# Tuning a minibinder against a Streptomyces ANTAR domain-containing protein

The target is an ANTAR domain-containing protein from Streptomyces, or possibly one domain of it: MPVPLREGDRHHTTPADAAWPEIRTLAETLSAGRSRDADIMMWSAATTLSARDVQIFVAQCRAVGLEEAADQVITNAARRDTQAVLNIASALHDSEQYTDAGLLLSAAAQEE

The starting design is a minibinder of 80 residues: MSRNLSPGERRRERRRRALAQERALMLLLQLALKQGDSLDLYRRIHNYMTDFLRRNPDASPEYRALLREFRAAYLRKAAA

Predicted structure:
């Protein structure tokens, strides 16, 4: 008999899926060839999300195969102020996304 | 379909990840030295670098020199 917390738990499935509809929408936008709309979504994510949410957004992009989108979000985020960049780099490091942290910091170094 | 890594392939992958981490930490530290103003951020970076060195005692001389420089800056900031 399944424990209600796991198999019958519609709440568990729904919040996880709903929490990252932005990745699903981005994927659909890219596959439809709507590159301008996708660019706006990637720029918005990079500039408005918290450091932890940028880290998660990038990881989820890579998990579903949106590698170029992940790179774009990182390079867009590198344009934020230095304290934000440092906080994002720390979040990436905490999640062992070391190549992502290197990309972010390299891009930030080239901004000035 | 992803295949299982052999022991040699696992060693190379671990080394590749360690080198990526070393590079990222050196870049992070350099940016923090120029612009960082938060003692909490300095403490976090110091912990990252010492933990990395403990796990990777063959870290480059450049890494070790940068850690020494950062630790001196951290101690000065903590004393102020």
């Amino acid at each position: 008999m399944p424990v209600p917390l796991r198999e019958g738990d519609r709440h568990h499935t729904t919040p996880a899926d709903a929490a990252w509809p932005e990745i699903r929408t981005l994927a659909e936008t890219l596959s439809a060839g709507r590159s301008r709309d996708a660019d706006i979504m990637m720029w918005s994510a990079a500039t408005t999300l918290s450091a932890r949410d940028v880290q998660i957004f990038v990881a989820q992009c890579r998990a579903v195969g949106l590698e170029e989108a992940a790179d774009q979000v990182i390079t867009n985020a590198a344009r934020r102020d230095t304290q934000a960049v440092l906080n994002i780099a720390s979040a990436l490091h905490d999640s062992e996304q070391y190549t992502d942290a290197g990309l972010l910091l390299s891009a930030a170094a080239q901004e000035e | 379909m992803s295949r299982n890594l052999s022991p040699g392939e696992r060693r190379r992958e671990r080394r590749r990840r360690a080198l990526a981490q070393e590079r990222a930490l050196m870049l992070l530290l350099q940016l923090a030295l120029k612009q960082g103003d938060s003692l909490d951020l300095y403490r976090r970076i110091h912990n990252y670098m010492t933990d990395f060195l403990r796990r990777n005692p063959d870290a480059s001389p450049e890494y070790r020199a940068l850690l020494r420089e950062f630790r001196a800056a951290y101690l000065r900031k903590a004393a102020a």

The site is a mostly helical stretch of the target. It offers nonpolar surface at L86, A89, A101 and L105, alongside polar and aromatic groups at Q83, S90, H93, D94, E96 and Y98. The binder's first helix runs along this surface, from R17, which forms a salt bridge with target E96, to Q35, which rests on target T82. Its second helix contributes L41, R44 and Y48.

All structures and binding outcomes here come from prediction rather than measurement. Each mutant is made from the running best and compared with it, beginning with the starting design.

## Q21K

Binder Q21, on the first helix, hydrogen-bonds to target H93 and lies against both H93 and Y98. Lysine replaces its neutral amide with a positive charge. Binding-wise, the Q21K variant is predicted to be severely impaired.

K21 still touches both rings, but the hydrogen bond is gone, and binder Y48 loses its packing against target S90. The likely lesson is that covering these rings is not enough without a suitable polar partner for H93.

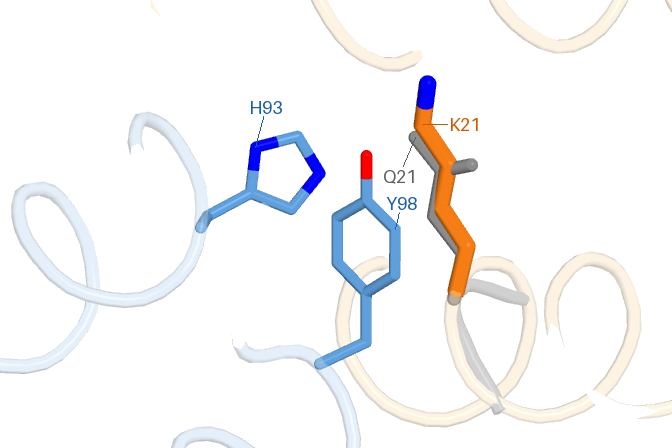
Q21K beside target H93 and Y98, with the old binder laid onto the new pose, the old side chain in gray, the new one in orange and target residues in blue. Here and below, any dashes link polar atoms that lie close in one sampled model; the text follows the consensus of the predictions, so the two can differ.

## A24I

A turn further along, the methyl group of binder A24 sits against target A101, and this mutation enlarges it to isoleucine. The predicted affinity of the A24I variant, set against the running best, comes out far behind.

The binder can no longer be placed reliably on the target. Isoleucine branches right next to the backbone, which may leave it few ways to fit where the helices approach closely.

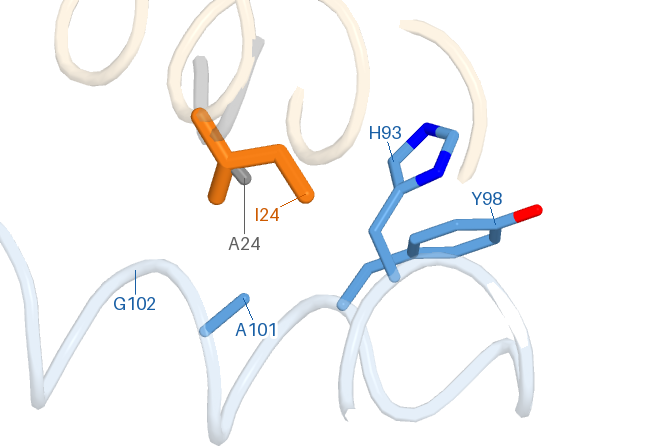
A24I with target H93, Y98, A101 and G102.

## Y48H

Binder Y48, on the second helix, lies across target S90, H93 and D94, hydrogen-bonding to D94 and to both the side chain and backbone of S90. Histidine offers a smaller polar ring. The way I read the prediction, Y48H is a large loss for binding.

No trustworthy bound arrangement emerges. Histidine is probably too short to reproduce the bonds of the tyrosine hydroxyl, and it brings less nonpolar surface.

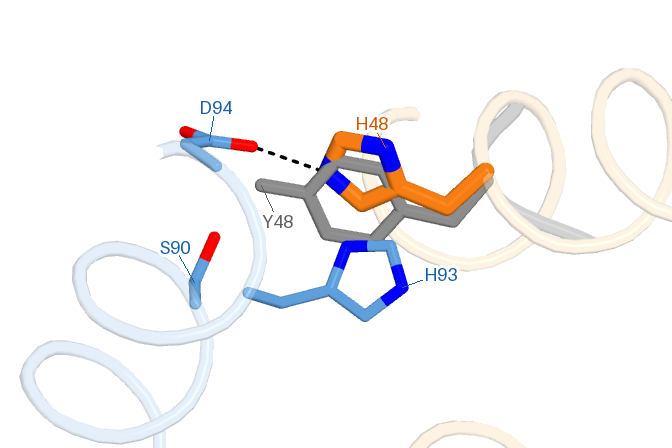
Y48H with target S90, H93 and D94.

## A32I

Binder A32, late in the first helix, only grazes target L86. Isoleucine puts more hydrocarbon near that leucine. In terms of modelled binding, the A32I variant is badly impaired.

The modelled complex is too uncertain for its contacts to explain why. One possibility is that a lightly touching alanine has little free space around it, so isoleucine crowds the target or the binder's own fold.

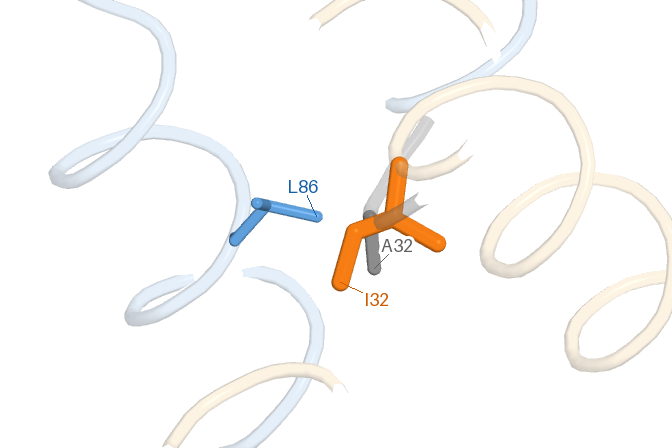
A32I beside target L86.

## L25Y

Binder L25, on the first helix, presses against the ring of target H93. Here it becomes tyrosine. Set against the running best, the computed affinity of L25Y falls far behind.

This mutant finds no dependable docking position. A long, rigid aromatic side chain may not fit the space that leucine fills. The starting design remains the running best.

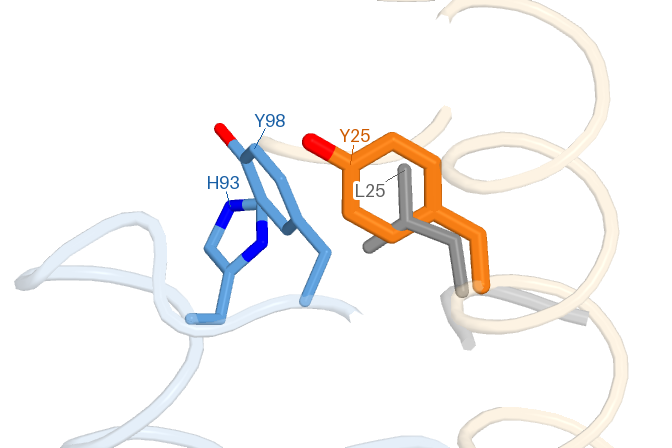
L25Y with target H93 and Y98.

## L28M

Binder L28, on the first helix, contacts target L105. Methionine keeps the position nonpolar but is longer and unbranched. As I see it, L28M is a predicted gain for binding.

M28 holds on to L105 and also reaches target A89, although binder Q21 gives up its packing against H93. The flexible chain probably follows this nonpolar patch better than a forked leucine can. L28M is carried forward in the running best.

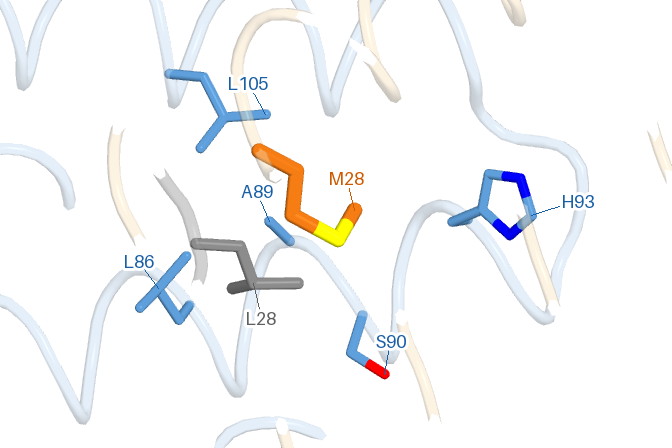
L28M among target L86, A89, S90, H93 and L105.

## Y48A

Alanine removes both the ring and the hydroxyl with which binder Y48 engages target S90, H93 and D94. Binding-wise, the Y48A variant is expected to be impaired.

A48 merely brushes H93, and the position's hydrogen bonds disappear. Binder M28 picks up contacts with target S90 and H93, while binder A24 loses its contact with A101. The interface seems to readjust without making up for the tyrosine, so Y48 stays.

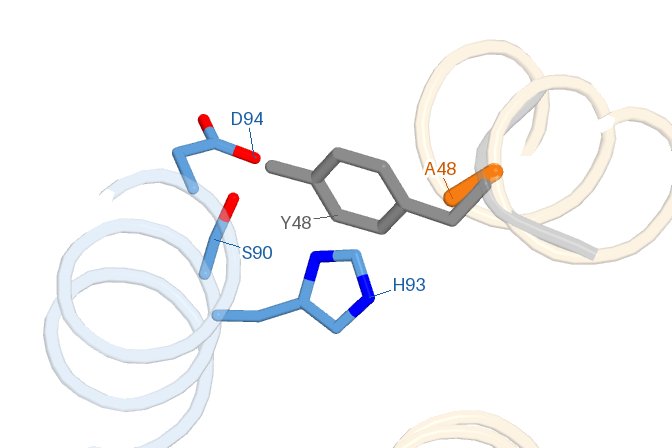
Y48A with target S90, H93 and D94.

## D37A

Binder D37, in the loop between the helices, makes only glancing contact with target Q83. Alanine removes its negative charge. The predicted affinity of the D37A variant comes out ahead of the running best.

A37 itself only skims target Q83 and L86, but its neighbors engage. Binder S38 now hydrogen-bonds to Q83 through both backbone and side chain, and binder L41 settles against Q83, while binder A32 loses packing with L86. Removing the carboxylate plausibly lets the loop sit more favorably against the target. The running best now carries L28M and D37A.

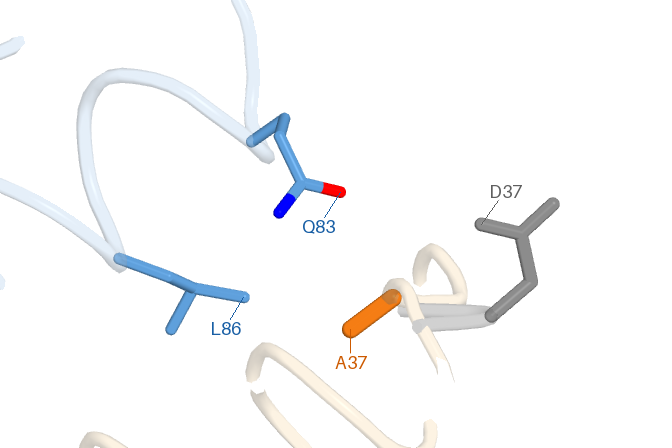
D37A with target Q83 and L86.

## R23H

Binder R23, on the first helix, hydrogen-bonds to target S106. Histidine is shorter and mostly uncharged. The way I see it, R23H is a non-event for predicted binding.

H23 scarcely reaches S106 and the bond is lost. That bond is probably worth little, as is common when water can satisfy both partners. The mutation is not kept.

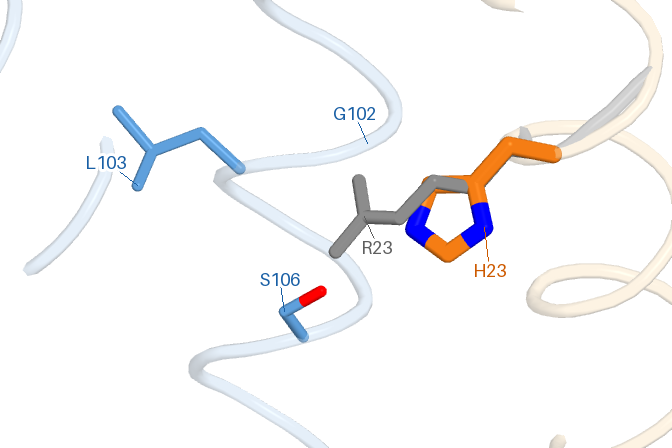
R23H with target G102, L103 and S106.

## L31S

Binder L31, on the first helix, nestles against target T82 and L86. Serine makes the position small and polar. For binding, the prediction is that the L31S variant is greatly impaired.

S31 retains only faint contact with either residue. Leucine presumably shields nonpolar target surface from water, a job that a short hydroxyl-bearing side chain cannot do.

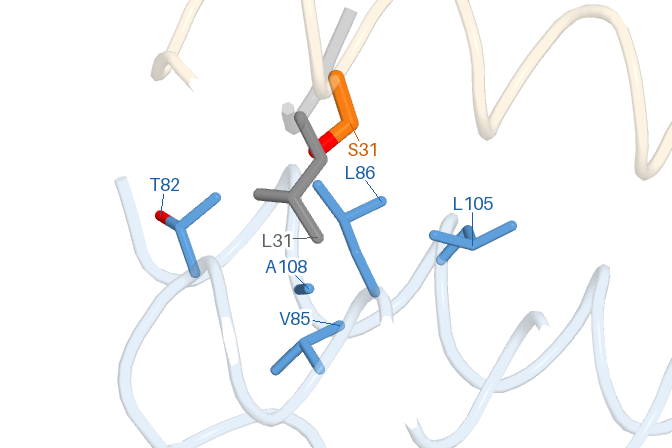
L31S among target T82, V85, L86, L105 and A108.

## Q21L

In the running best, binder Q21 hydrogen-bonds to target H93 and leans on Y98. Leucine is similar in size but nonpolar. The modelled affinity of the Q21L variant trails the running best by a wide margin.

L21 keeps the Y98 contact but cannot bond to H93. The salt bridge from binder R17 to target E96 also goes, as do the S38 side-chain bond and L41 packing at target Q83. Together with Q21K, this suggests that the glutamine amide helps hold the whole binder in register.

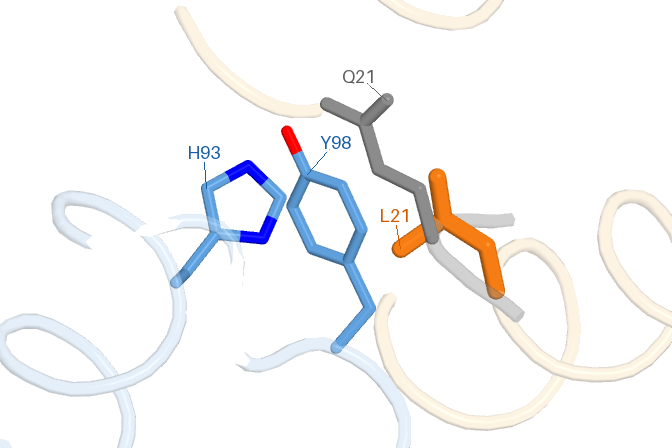
Q21L with target H93 and Y98.

## A24M

Binder A24, resting on target A101, now becomes a long, flexible methionine. To my eye, A24M makes no real difference to predicted binding.

M24 touches target H93, Y98, A101 and L105, and binder M28 adds L86 and S90. The extra contacts bring no evident benefit, so alanine stays. Size alone seems not to explain the A24I result, and branching is the likelier cause, although that mutant was made before L28M and D37A were in place.

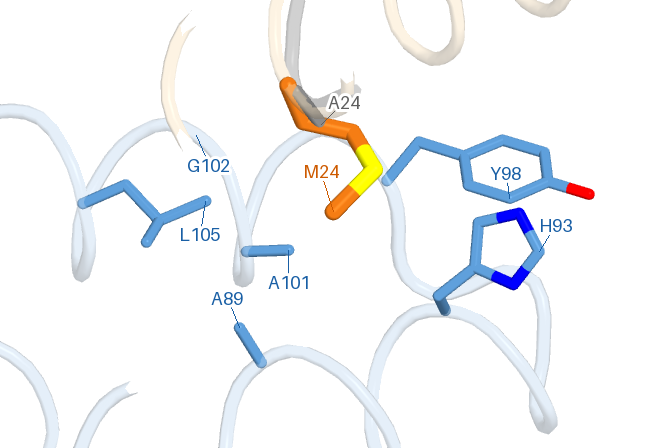
A24M among target A89, H93, Y98, A101, G102 and L105.

## R23K

Lysine keeps the positive charge of binder R23 but drops the guanidinium group that bonds to target S106. Binding-wise, the R23K variant is predicted to be essentially unchanged.

K23 hardly meets S106. As with histidine, the hydrogen bond vanishes at no clear cost, which supports a peripheral role for this position. The running best keeps R23.

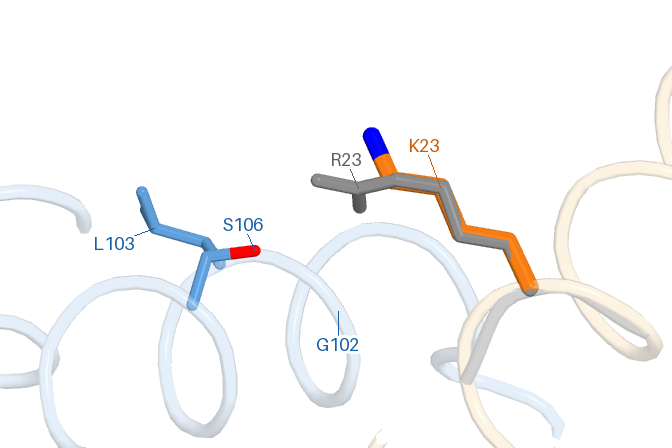
R23K with target G102, L103 and S106.

## Y48L

Leucine keeps binder position 48 bulky, but lacks the hydroxyl that ties tyrosine to target S90 and D94 and the ring that lies by H93. The expected affinity of the Y48L variant, set against the running best, comes out behind.

L48 rests only on H93. Elsewhere, binder Q21 gains packing with target H93, binder L31 reaches V85, and binder R44 forms a salt bridge with D94. These additions apparently cannot replace the tyrosine's hydrogen bonds and broader fit.

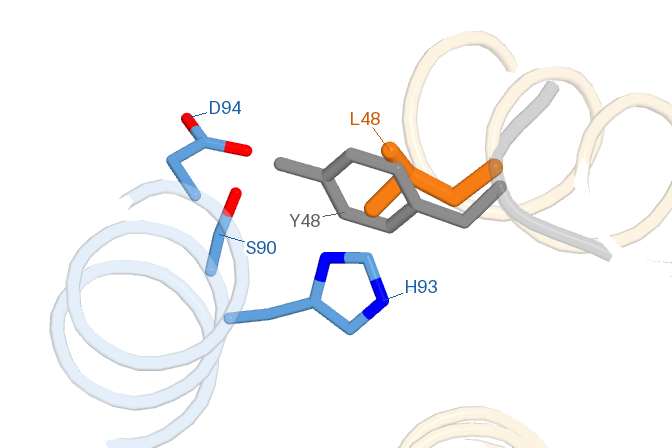
Y48L with target S90, H93 and D94.

## K34N

Binder K34, near the end of the first helix, lies against target E112 and forms a salt bridge with it. Asparagine is shorter and neutral. As I read the prediction, K34N leaves binding about where it was.

N34 has no lasting contact with the target, while binder L31 gains one with V85. E112 is the last residue of the target chain and lies in a loop, so the salt bridge is probably too mobile and exposed to add much. K34 is retained.

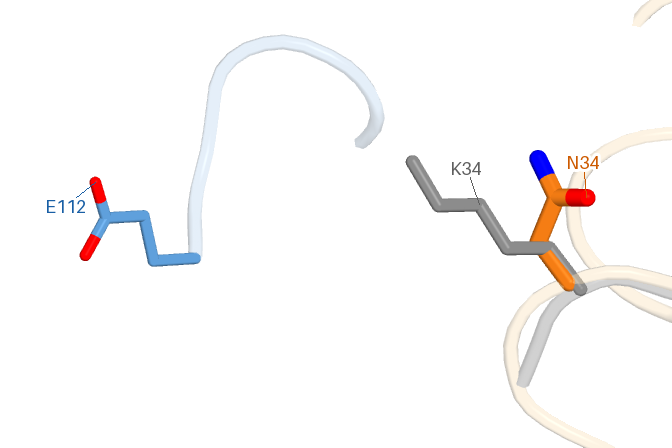
K34N beside target E112.

## Y48R

Binder Y48, with its hydrogen bonds to target S90 and D94, is replaced by arginine, placing a positive charge near the aspartate. In computed binding, the Y48R variant is heavily impaired.

R48 does form a salt bridge with D94 and touches S90 and H93. However, the tyrosine's bonds to S90 are gone, binder R44 loses its own bond to S90, and binder L41 loses its packing with target Q83. This patch seems to need a precisely placed neutral hydroxyl more than a complementary charge.

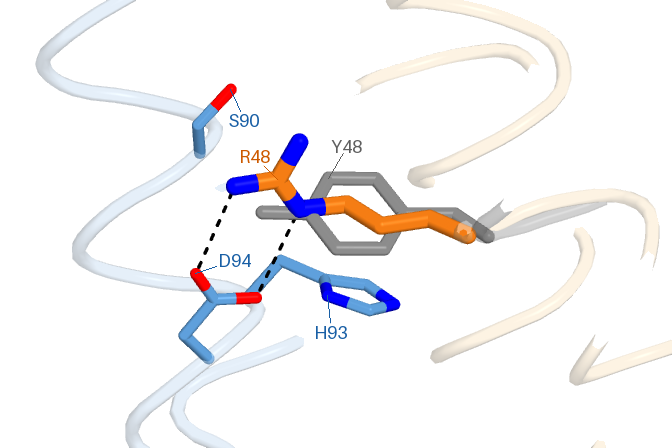
Y48R with target S90, H93 and D94.

## A24S

Serine adds a hydroxyl to binder A24, the small residue facing target A101. The predicted affinity of the A24S variant comes out roughly even with the running best.

S24 keeps the A101 contact, while binder Q21 gains packing with target H93 and binder L41 with N87. The position appears to accept unbranched side chains, whether small and polar or long and nonpolar. Alanine remains in place.

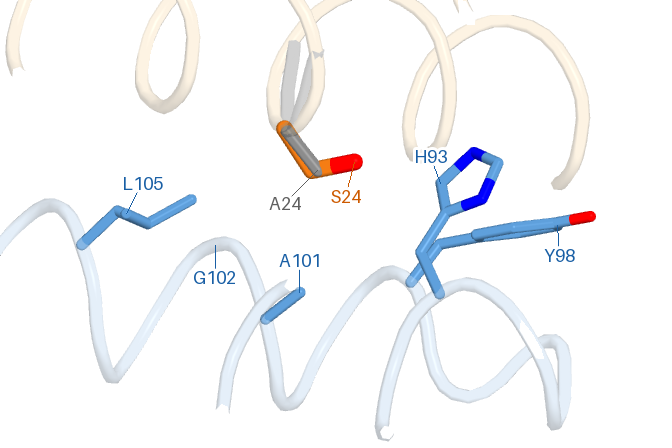
A24S among target H93, Y98, A101, G102 and L105.

## L25F

Binder L25, lying against target H93, becomes phenylalanine, an aromatic residue without tyrosine's hydroxyl. The way I see it, L25F is a major loss for predicted binding.

As with L25Y, no reliable complex is modelled. The shared result points to the ring's bulk or shape as the likely problem, rather than the hydroxyl. Leucine is kept.

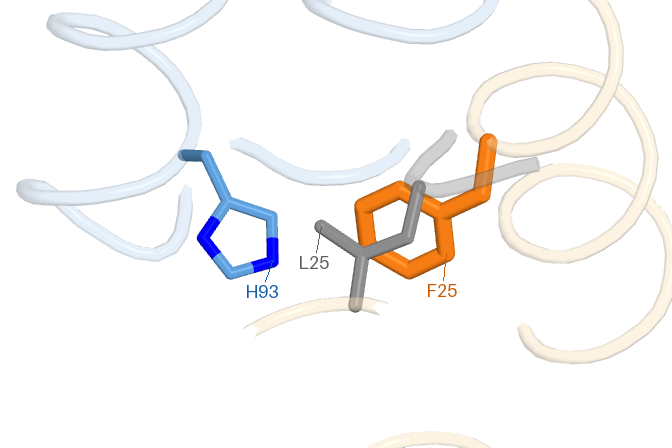
L25F beside target H93.

## The best design

The best design overall combines L28M and D37A. It is predicted to bind far better than the starting design, and its interface is modelled with confidence.

Its sequence is: MSRNLSPGERRRERRRRALAQERALMLMLQLALKQGASLDLYRRIHNYMTDFLRRNPDASPEYRALLREFRAAYLRKAAA

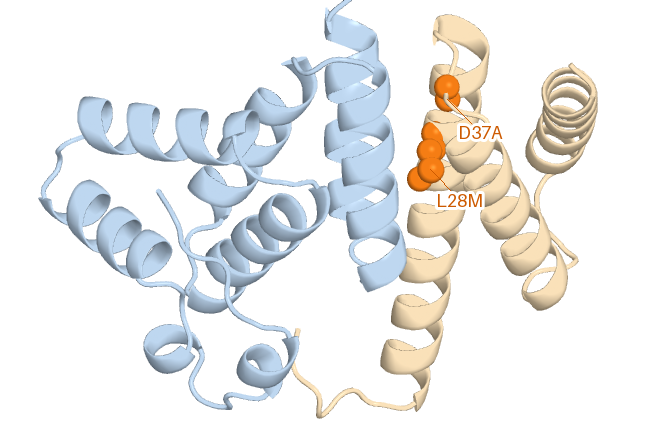
The whole final complex, with the target in pale blue, the binder in pale orange and the changed side chains, M28 and A37, as orange spheres.

## What this target wants from a binder

The predictions favor well-placed, neutral hydrogen-bonding groups around target S90, H93 and D94. Binder Y48 and Q21 supply them, and every replacement tried at either position lowers predicted binding, even one that creates a salt bridge.

Along the first helix, they favor nonpolar side chains matched in shape to the surface: leucine at 25 against target H93, methionine at 28 spanning A89 and L105, and leucine at 31 over T82 and L86. In the binder's loop, alanine is preferred to aspartate at 37, apparently because it lets S38 and L41 engage target Q83.

Binder positions 23 and 34 look forgiving, and position 24 accepts alanine, serine or methionine about equally. The changes the predictions argue against are aromatic rings at 25, isoleucine at 24 or 32, serine at 31, and giving up the glutamine at 21 or the tyrosine at 48.